# An antibody Fv against a bacterial nucleotidyltransferase

The target is a bacterial nucleotidyltransferase, or possibly one domain of it. Its binding site spans helices, strands and loops, where nonpolar side chains lie among charged ones and exposed backbone.

Target sequence: MATSLDRDKEAVLRALRPYLEGTGTRLFLFGSFARGEGRQASDLDLALLSPVPLKDLMPLLREALEEAPVVRRVDLVDLAEAEPAFRERVLREGVLWAEF

Starting Fv: VH: EVQLVESGPALVKPTQTLTLTCSFSGFSLSTGPVSVSWIRQPPGKALEWLALINIYPIIDYITYSSSLKTRLTISKDTSKSQVVLTMTNMDPVDTATYYCARTVYYGSSGGAGLDLWGRGTLVTVSS VL: QPVLTQPPSASGTPGQRVTISCSGSSSNIGSYYVSWYQQVPGTAPKLLIYGNSNRPSGVPDRFSGSKSATSASLAISGLQSEDEADYYCAAVDITDGYTPVFGGGTKLTVL

Predicted complex (target, then binder):
């Protein structure tokens, strides 16, 4: 049986794929769920790292996630715009969910 | 079979604008997605990436070499299956072979690669 | 100066193993995958390695790539005379406007 996190992952991927397919973008889970510390009320912390600029696409991706059947509140970060130390931590400690 | 062919002038005078066309055969830009880079190579020197256009169903992306971006414009003409590069204010140091190449994003830990290159076109900038 | 640093030359004799290094930073090799290109003199470059270590169809398995932290390496085992060419690494630098960048190239001579 799939977990609720597994169902959220599936919904997230379905929502993002129309925008990200073929871009080479990686999607990471980070934060409490990546550390195995997630709770029922925890946000779903997601990060993208892309070889193409996502700046103009990010609002569309966030809108698609808000409309997706994901139980948890989703936070979506563009790692290319993030502080280098944070990006390095996500690359080291994050869980790779997909490469588009 | 997909092929790319560069076309444009072989000789350009200093200060003129260079226009290069990359024509696809065996594939249509209107059926995308497709990504195209322009790369140059001065005689006996290293490859230098100039510009990239990512043509996607929802949003196109354009990226320029940071050192040359004020001189470069890349665009598409989907009706002709062409990608066009313009480079303003040409100088003798811009003498190079200019290539267009297809960029593929492989997924599954494959990254990106320039998997298909045109034969190149030599552009000489002289007085 | 190229963003990615390669030795300007390398050499070997037939049958030997040669490695070519490519040194970058956390914003390029450290953040995305590396590709490698072979350019035989007088011809366009050809994709040799993608995704750090994957070979396209038609590239012999004596070519191999690897990456560690902010550096990448191309290895050619069983060196052959037709391997005499220029070799370029490439990556994307996400802090320089998502610029694809090439290394300065390495001229490989087969003695």
């Amino acid at each position: 049986m799939a977990t609720s996190l597994d169902r959220d992952k599936e919904a997230v991927l379905r929502a993002l794929r129309p925008y990200l397919e073929g871009t080479g973008t990686r999607l990471f889970l980070f934060g409490s769920f990546a550390r195995g510390e997630g709770r029922q009320a925890s946000d779903l912390d997601l990060a993208l790292l892309s070889p193409v600029p996502l700046k103009d696409l990010m609002p569309l991706l966030r809108e698609a996630l808000e409309e997706a059947p994901v139980v948890r509140r989703v936070d979506l970060v563009d790692l290319a715009e993030a502080e280098p130390a944070f990006r390095e931590r996500v690359l080291r400690e994050g869980v790779l969910w997909a490469e588009f | 079979e997909v092929q790319l062919v560069e076309s444009g002038p072989a000789l350009v005078k200093p200060t003129q604008t260079l226009t290069l066309t990359c024509s696809f055969s065996g594939f249509s830009l209107s059926t995308g997605p497709v990504s195209v880079s322009w790369i140059r190579q001065p005689p006996g020197k290293a490859l230098e990436w100039l510009a990239l256009i990512n043509i996607y169903p929802i949003i196109d992306y354009i990226t320029y070499s940071s050192s040359l971006k004020t001189r470069l414009t890349i665009s598409k003409d989907t009706s002709k299956s062409q990608v066009v590069l313009t480079m303003t204010n040409m100088d003798p140091v811009d003498t190079a072979t200019y290539y267009c190449a297809r960029t593929v994003y492989y997924g599954s830990s494959g990254g990106a690669g320039l998997d298909l290159w045109g034969r190149g076109t030599l552009v000489t900038v002289s007085s | 100066q190229p963003v990615l640093t390669q030795p300007p030359s390398a050499s070997g004799t037939p049958g030997q193993r040669v490695t070519i290094s490519c040194s970058g930073s956390s914003s390029n090799i450290g953040s995305y995958y590396v590709s490698w290109y072979q350019q035989v003199p007088g011809t366009a470059p050809k994709l040799l390695i993608y995704g750090n270590s994957n070979r396209p169809s038609g590239v012999p398995d004596r070519f191999s790539g690897s990456k560690s932290a902010t550096s990448a390496s191309l290895a050619i085992s069983g060196l052959q005379s037709e391997d005499e060419a220029d070799y370029y690494c490439a990556a994307v630098d996400i802090t320089d406007g998502y610029t694809p960048v090439f290394g300065g190239g390495t001229k490989l001579t087969v003695l």

Every structure and outcome described here is a model's prediction, and none comes from experiment. Binder residues carry H: or L: for the heavy or light chain, numbered sequentially along each, and target residues have no prefix. Each variant is made from the current lead, initially the starting Fv, and replaces it only if predicted to bind better.

## Tyrosine in place of H:Asn54, leucine in place of L:Ile94

H:Asn54, in CDR-H2, only grazes Val52, while L:Ile94, in CDR-L3, rests against Ala80 and Arg87. The change seems to help predicted binding, and this variant becomes the current lead.

The tyrosine packs against Thr23 and Val52, and the leucine keeps its predecessor's partners. Elsewhere, L:Ser31 gains a hydrogen bond to Arg87 and H:Tyr56 loses Gly22. The large ring plausibly fills space that asparagine leaves empty, though neither mutation is tested alone.

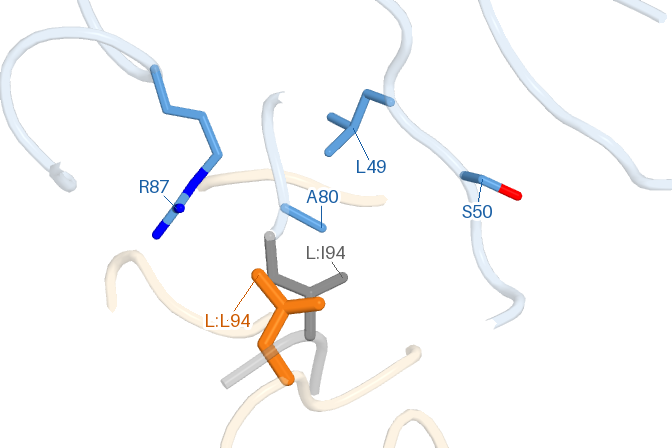
Leucine in place of L:Ile94 near Ala80 and Arg87, with the old side chain gray, the new one orange and target residues blue. Here and below, any dashes link polar atoms that lie close in one sampled model; a bond that most other predictions lack is treated as absent in the text.

## Alanine in place of L:Ser26, isoleucine in place of L:Leu94

L:Ser26, in CDR-L1, brushes Pro84, Arg87 and Glu88, and L:Leu94 contacts Ala80 and Arg87. Against the current lead, this variant ranks far lower for predicted binding and is dropped.

No reliable bound arrangement emerges, so contacts cannot explain why such modest changes cost so much.

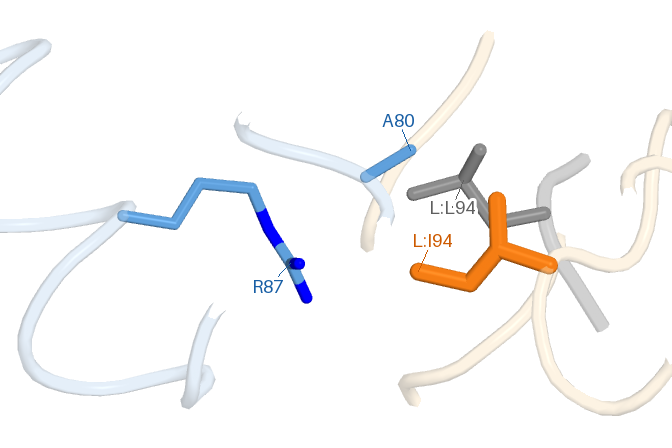
Isoleucine in place of L:Leu94, near Ala80 and Arg87.

## Phenylalanine in place of H:Tyr105, isoleucine in place of L:Leu94

H:Tyr105, in CDR-H3, lies across Gly22, Thr23 and Gly24, and L:Leu94 still meets Ala80 and Arg87. Swapping in the pair is expected to leave a much weaker binder, so the lead stands.

The complex cannot be modelled with confidence. Both this variant and the previous one restore L:Ile94, but their accompanying mutations prevent assigning blame.

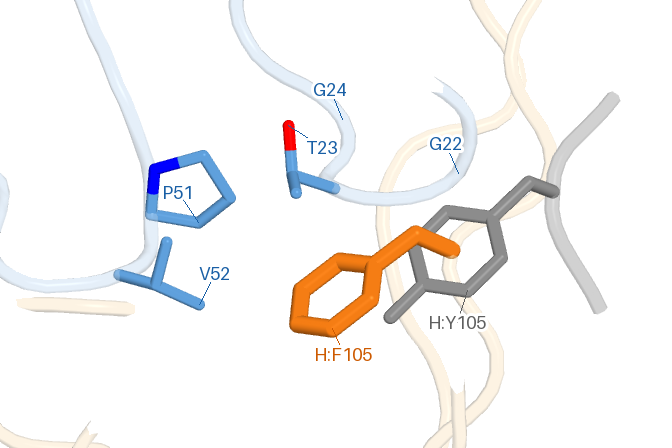
Phenylalanine in place of H:Tyr105, beside Gly22, Thr23 and Gly24.

## Phenylalanine in place of H:Tyr56, arginine in place of L:Tyr32

H:Tyr56, in CDR-H2, hydrogen-bonds to the Pro18 backbone. L:Tyr32, in CDR-L1, covers Leu49, Ser50 and Pro51 and bonds to the Ser50 backbone. The change seems to hurt predicted binding badly and is discarded.

The Fv finds no dependable placement. One possibility is that a flexible, charged arginine substitutes poorly for a ring on this largely nonpolar patch.

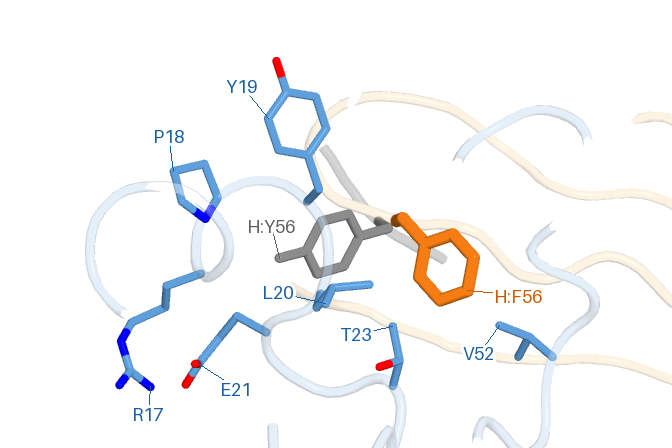
Phenylalanine in place of H:Tyr56, near Pro18 and Tyr19.

## Histidine in place of H:Tyr56, glycine in place of L:Ser31

H:Tyr56 bonds to the Pro18 backbone. L:Ser31, in CDR-L1, hydrogen-bonds to Arg87 and, through its own backbone, to Arg26. The variant falls far below the current lead in computed binding and is set aside.

Histidine packs against Tyr19 and bonds to its backbone. Glycine keeps Arg26 but loses Arg87, while neighboring L:Tyr32 leaves Leu49 and trades its Ser50 bond for one to Gly24. Removing the serine side chain may unsettle this loop.

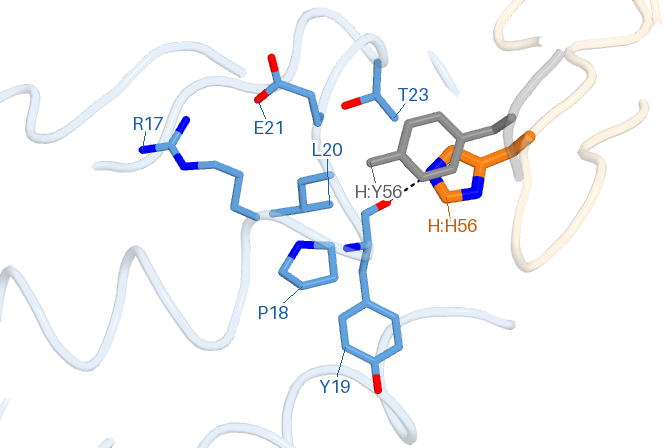
Histidine in place of H:Tyr56, near Pro18 and Tyr19.

## Isoleucine in place of H:Tyr54, phenylalanine in place of L:Tyr98

H:Tyr54 leans on Thr23 and Val52. L:Tyr98, in CDR-L3, spans Pro51, Val52, Pro53 and Ala80 and hydrogen-bonds to Glu81. These substitutions are predicted to leave a far weaker binder, and the lead is unchanged.

No credible complex results. Losing the ring at H:54 may undo useful packing, but the phenylalanine's share is unknown.

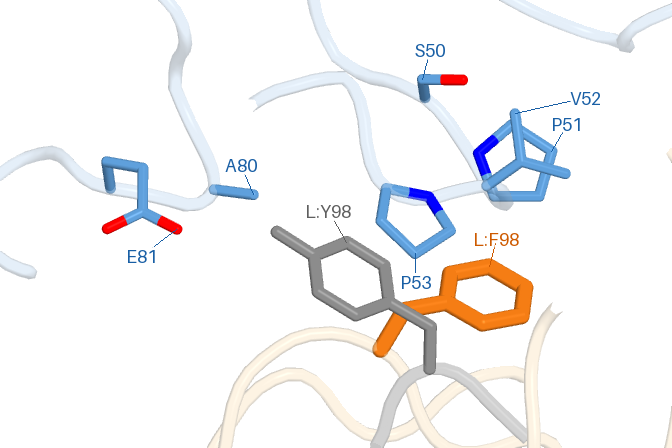
Phenylalanine in place of L:Tyr98, near Pro51, Val52, Pro53 and Glu81.

## Isoleucine in place of H:Tyr56, valine in place of L:Tyr98

H:Tyr56 bonds to the Pro18 backbone, and L:Tyr98 bonds to Glu81 while covering Pro51 through Pro53 and Ala80. The change appears to help modelled binding, making this the current lead.

Isoleucine only skims Pro18, Tyr19 and Glu21. Valine retains Pro51 through Pro53 but gives up Ala80 and Glu81. Both hydrogen bonds are evidently dispensable in this combination. Compact, branched side chains may let the loops settle better, although the reduced contacts do not themselves explain the gain.

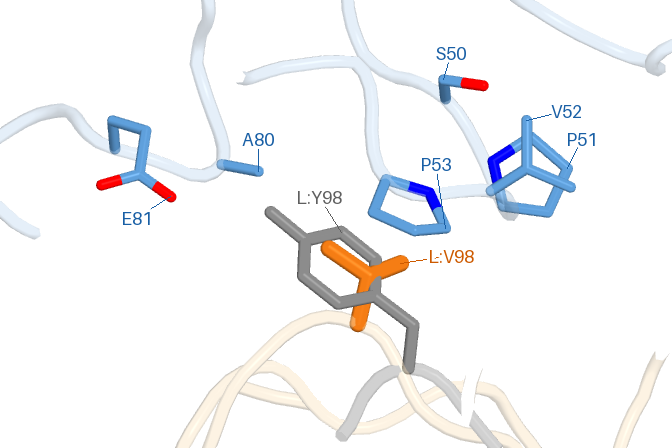
Valine in place of L:Tyr98, near Pro51, Val52 and Pro53.

## Phenylalanine in place of H:Tyr105, asparagine in place of L:Ser31

H:Tyr105 now touches Thr23, Gly24 and Pro51, while L:Ser31 bridges Arg26 and Arg87. Compared with the current lead, the variant ranks much lower for predicted binding and is not kept.

Phenylalanine preserves the ring's contacts. Asparagine, like glycine earlier, holds Arg26 but loses Arg87, and the L:Tyr33 hydrogen bond to Glu99 also disappears. The recurring loss of Arg87 suggests that serine's short hydroxyl side chain suits this spot.

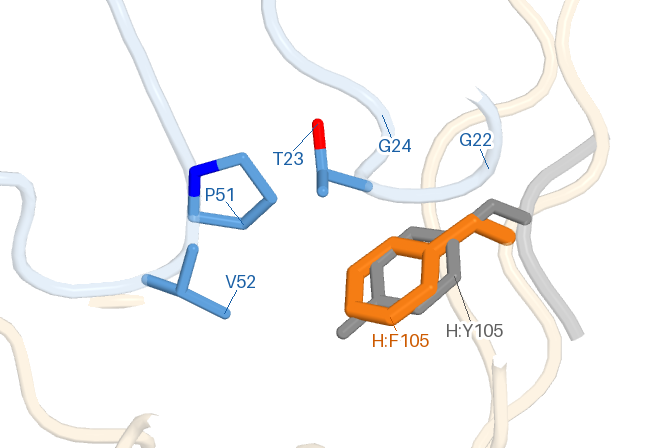
Phenylalanine in place of H:Tyr105, near Thr23, Gly24 and Pro51.

## Glycine in place of H:Ser35, isoleucine in place of L:Leu94

H:Ser35, in CDR-H1, has no lasting target contact, and L:Leu94 sits against Ala80 and Arg87. Swapping in these residues is expected to give a stronger binder, which becomes the current lead.

Glycine also stays clear of the target, and isoleucine keeps the same partners. However, H:Pro33 now meets Gly22, and H:Ile59 meets Tyr19 and Leu57. Glycine may act indirectly, giving the heavy-chain loops room to adjust. The result also shows that L:Ile94 is not inherently unfavorable.

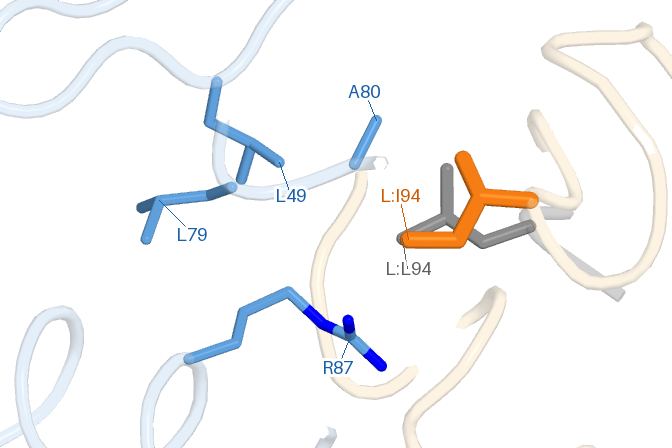
Isoleucine in place of L:Leu94, near Leu79, Ala80 and Arg87.

## Valine in place of H:Tyr54, glutamate in place of L:Val92

H:Tyr54 now covers Gly22 and Thr23 and hydrogen-bonds to the Gly22 backbone. L:Val92, in CDR-L3, touches Pro51. The change seems to hurt predicted binding, so the lead remains.

The new valine reaches only Val52, and H:Ile56 and H:Ile59 both lose Tyr19. Glutamate still meets Pro51, whose ring offers nothing to offset a charge. Either lost reach or poorly accommodated charge could be responsible.

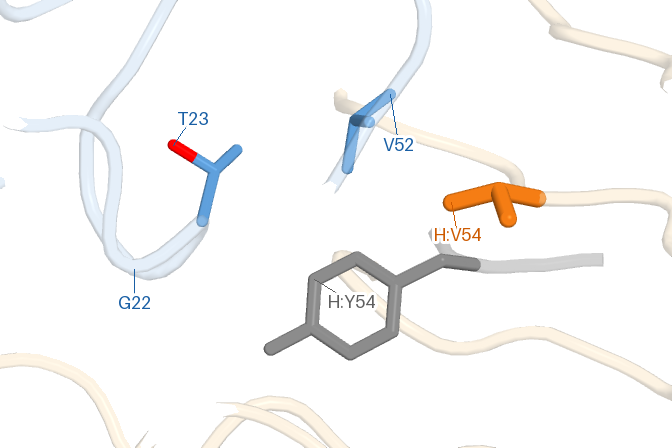
Valine in place of H:Tyr54, near Gly22, Thr23 and Val52.

## Tyrosine in place of H:Ile58, glutamine in place of H:Tyr105

H:Ile58, in CDR-H2, lies against Pro18 and Tyr19, and H:Tyr105 against Thr23, Pro51 and Val52. The variant ranks about level with the current lead for computed binding and is not adopted.

The new tyrosine keeps only Pro18 and glutamine only Thr23, while H:Ile56 picks up Thr23. The ring at H:105 therefore appears less essential than its broad footprint suggests.

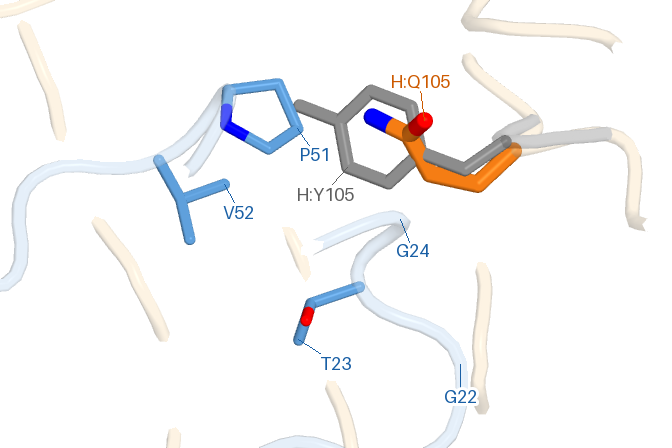
Glutamine in place of H:Tyr105, near Thr23, Pro51 and Val52.

## Leucine in place of H:Ile56, aspartate in place of L:Val92

H:Ile56 now rests on Tyr19, and L:Val92 on Pro51. The substitutions are predicted to leave a far weaker binder and are discarded.

Leucine shifts to Thr23, and its neighbors slip: H:Ile58 loses Pro18, H:Ile59 loses Tyr19, and H:Tyr61 loses its bond to the Tyr19 backbone. Aspartate stays beside Pro51. A second setback with an acid at L:92 suggests that charge is unwelcome there, though leucine's different branching may contribute.

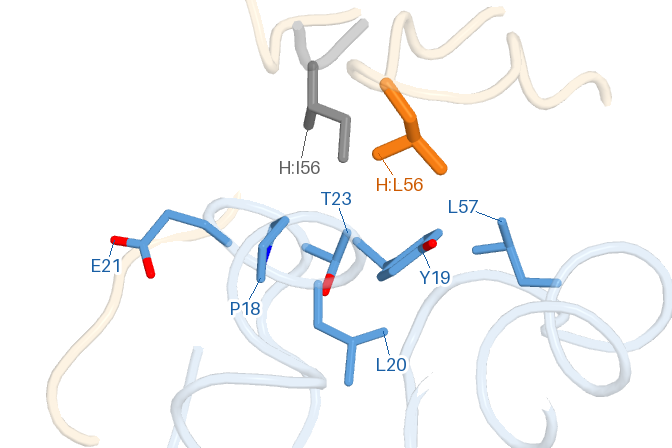
Leucine in place of H:Ile56, near Tyr19 and Thr23.

## Leucine in place of H:Ile58, phenylalanine in place of L:Tyr32

H:Ile58 contacts Pro18 and Tyr19, while L:Tyr32 covers Leu49 through Pro51 and bonds to the Ser50 backbone. The change seems to do little to predicted binding, and the lead holds.

Both replacements preserve the packing, although the Ser50 bond goes. Considered alongside the arginine variant, this suggests that the ring at L:32 matters more than its hydroxyl.

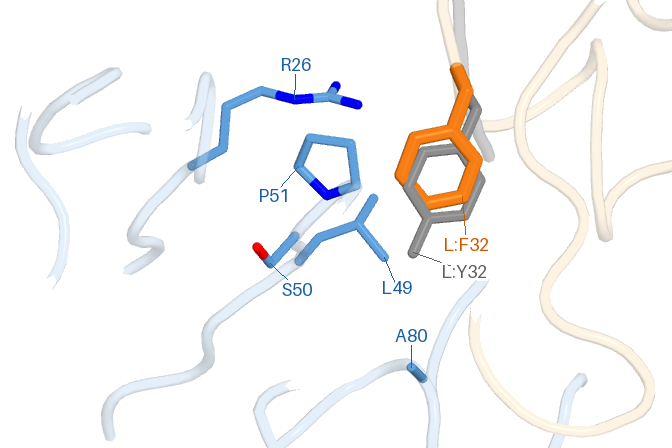
Phenylalanine in place of L:Tyr32, near Leu49, Ser50 and Pro51.

## Leucine in place of H:Tyr61, phenylalanine in place of H:Tyr105

H:Tyr61, in CDR-H2, bonds to the Tyr19 backbone and touches Thr23, Val52, Leu54 and Leu57. H:Tyr105 meets Thr23, Pro51 and Val52. In modelled binding the variant roughly equals the current lead, which stays.

Leucine retains Val52 and Leu57, phenylalanine keeps all its predecessor's partners, and H:Ile56 moves from Tyr19 to Leu57. Nonpolar packing may suffice here. Phenylalanine at H:105 is tolerated in this setting, so it may not explain the earlier setbacks.

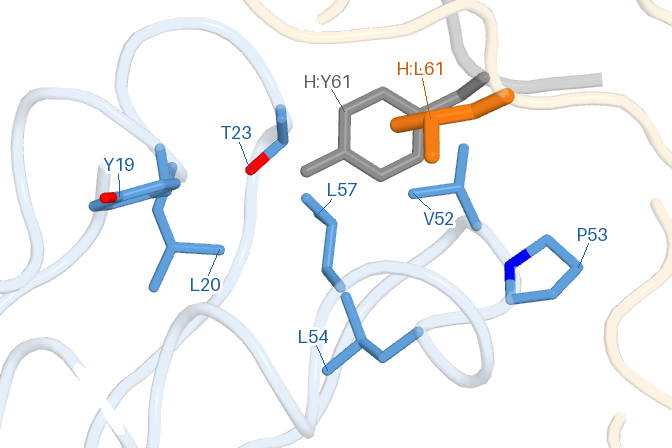
Leucine in place of H:Tyr61, near Tyr19, Val52 and Leu57.

## Methionine in place of H:Ile58, asparagine in place of L:Ser27

H:Ile58 sits on Pro18 and Tyr19, and L:Ser27, in CDR-L1, grazes Arg87. Swapping in the pair is expected to leave an about equally good binder, so neither is carried forward.

Methionine keeps both contacts, and asparagine adds a hydrogen bond to Arg87. That bond may merely replace one to water.

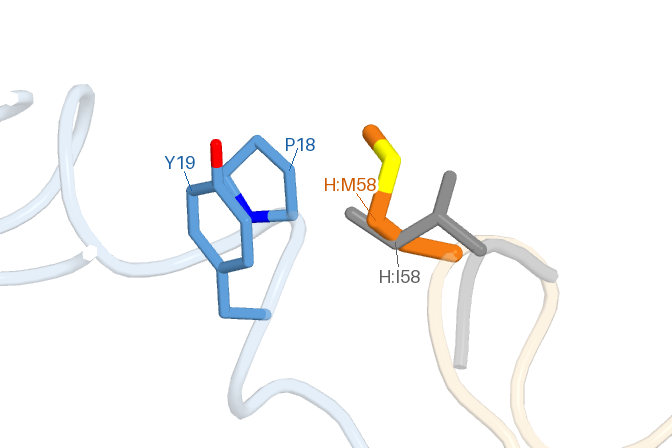
Methionine in place of H:Ile58, near Pro18 and Tyr19.

## Valine in place of L:Ser26, arginine in place of L:Gly30

L:Ser26 now touches and hydrogen-bonds to Glu88, while L:Gly30, also in CDR-L1, is in faint contact with Leu91. The change seems to make little difference to predicted binding and is not retained.

Valine only brushes Arg87, whereas arginine forms a salt bridge with Glu88 and lies against Leu91. One interaction with Glu88 may simply compensate for the other.

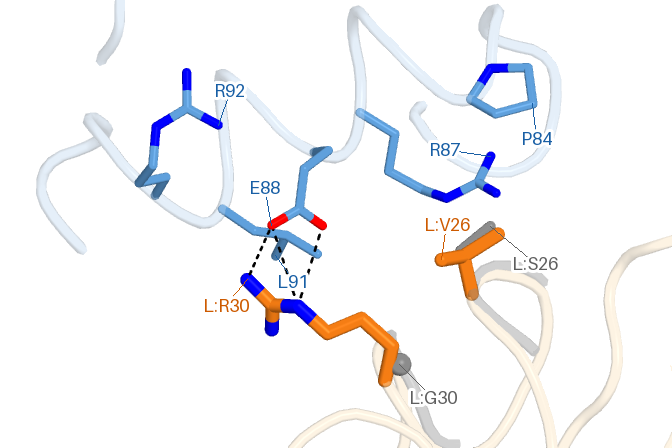
Valine in place of L:Ser26 and arginine in place of L:Gly30, near Arg87, Glu88 and Leu91.

## The resulting design

The best design overall is the lead established by H:Gly35 with L:Ile94. It differs from the start by H:Gly35, H:Tyr54, H:Ile56 and L:Val98. Its interface is modelled with confidence, and its predicted binding is far better than that of the starting Fv.

Final Fv: VH: EVQLVESGPALVKPTQTLTLTCSFSGFSLSTGPVGVSWIRQPPGKALEWLALIYIIPIIDYITYSSSLKTRLTISKDTSKSQVVLTMTNMDPVDTATYYCARTVYYGSSGGAGLDLWGRGTLVTVSS VL: QPVLTQPPSASGTPGQRVTISCSGSSSNIGSYYVSWYQQVPGTAPKLLIYGNSNRPSGVPDRFSGSKSATSASLAISGLQSEDEADYYCAAVDITDGVTPVFGGGTKLTVL

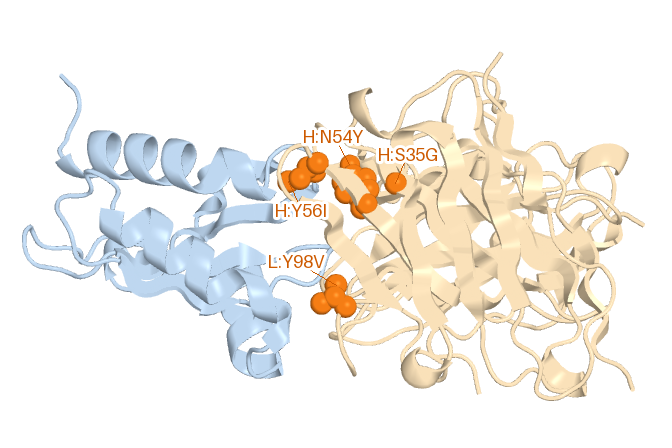
The whole final complex, with the target pale blue, the binder pale orange and side chains that differ from the start as orange spheres.

## What the target wants from a binder

Because the mutations come in pairs, preferences at single positions remain inferences. The predictions favor nonpolar coverage of Pro51 through Pro53, with valines at L:92 and L:98 and an aromatic ring at L:32. On the heavy chain they favor tyrosine at H:54 to reach Gly22 and Thr23, isoleucine at H:56 against Tyr19, and glycine at H:35 behind the interface. Among polar contacts, the best supported is serine at L:31, linking Arg26 and Arg87.

There is latitude at H:58 and H:105, while H:61 accepts tyrosine or leucine and L:94 leucine or isoleucine. Additional polar contacts to Arg87 or Glu88 bring no clear predicted gain. The predictions argue against acids at L:92, arginine at L:32, glycine or asparagine at L:31, and shrinking H:54 to an aliphatic residue. Phenylalanine, histidine and leucine at H:56, phenylalanine at L:98 and alanine at L:26 also warrant caution, since each appears only in a variant predicted to bind much worse.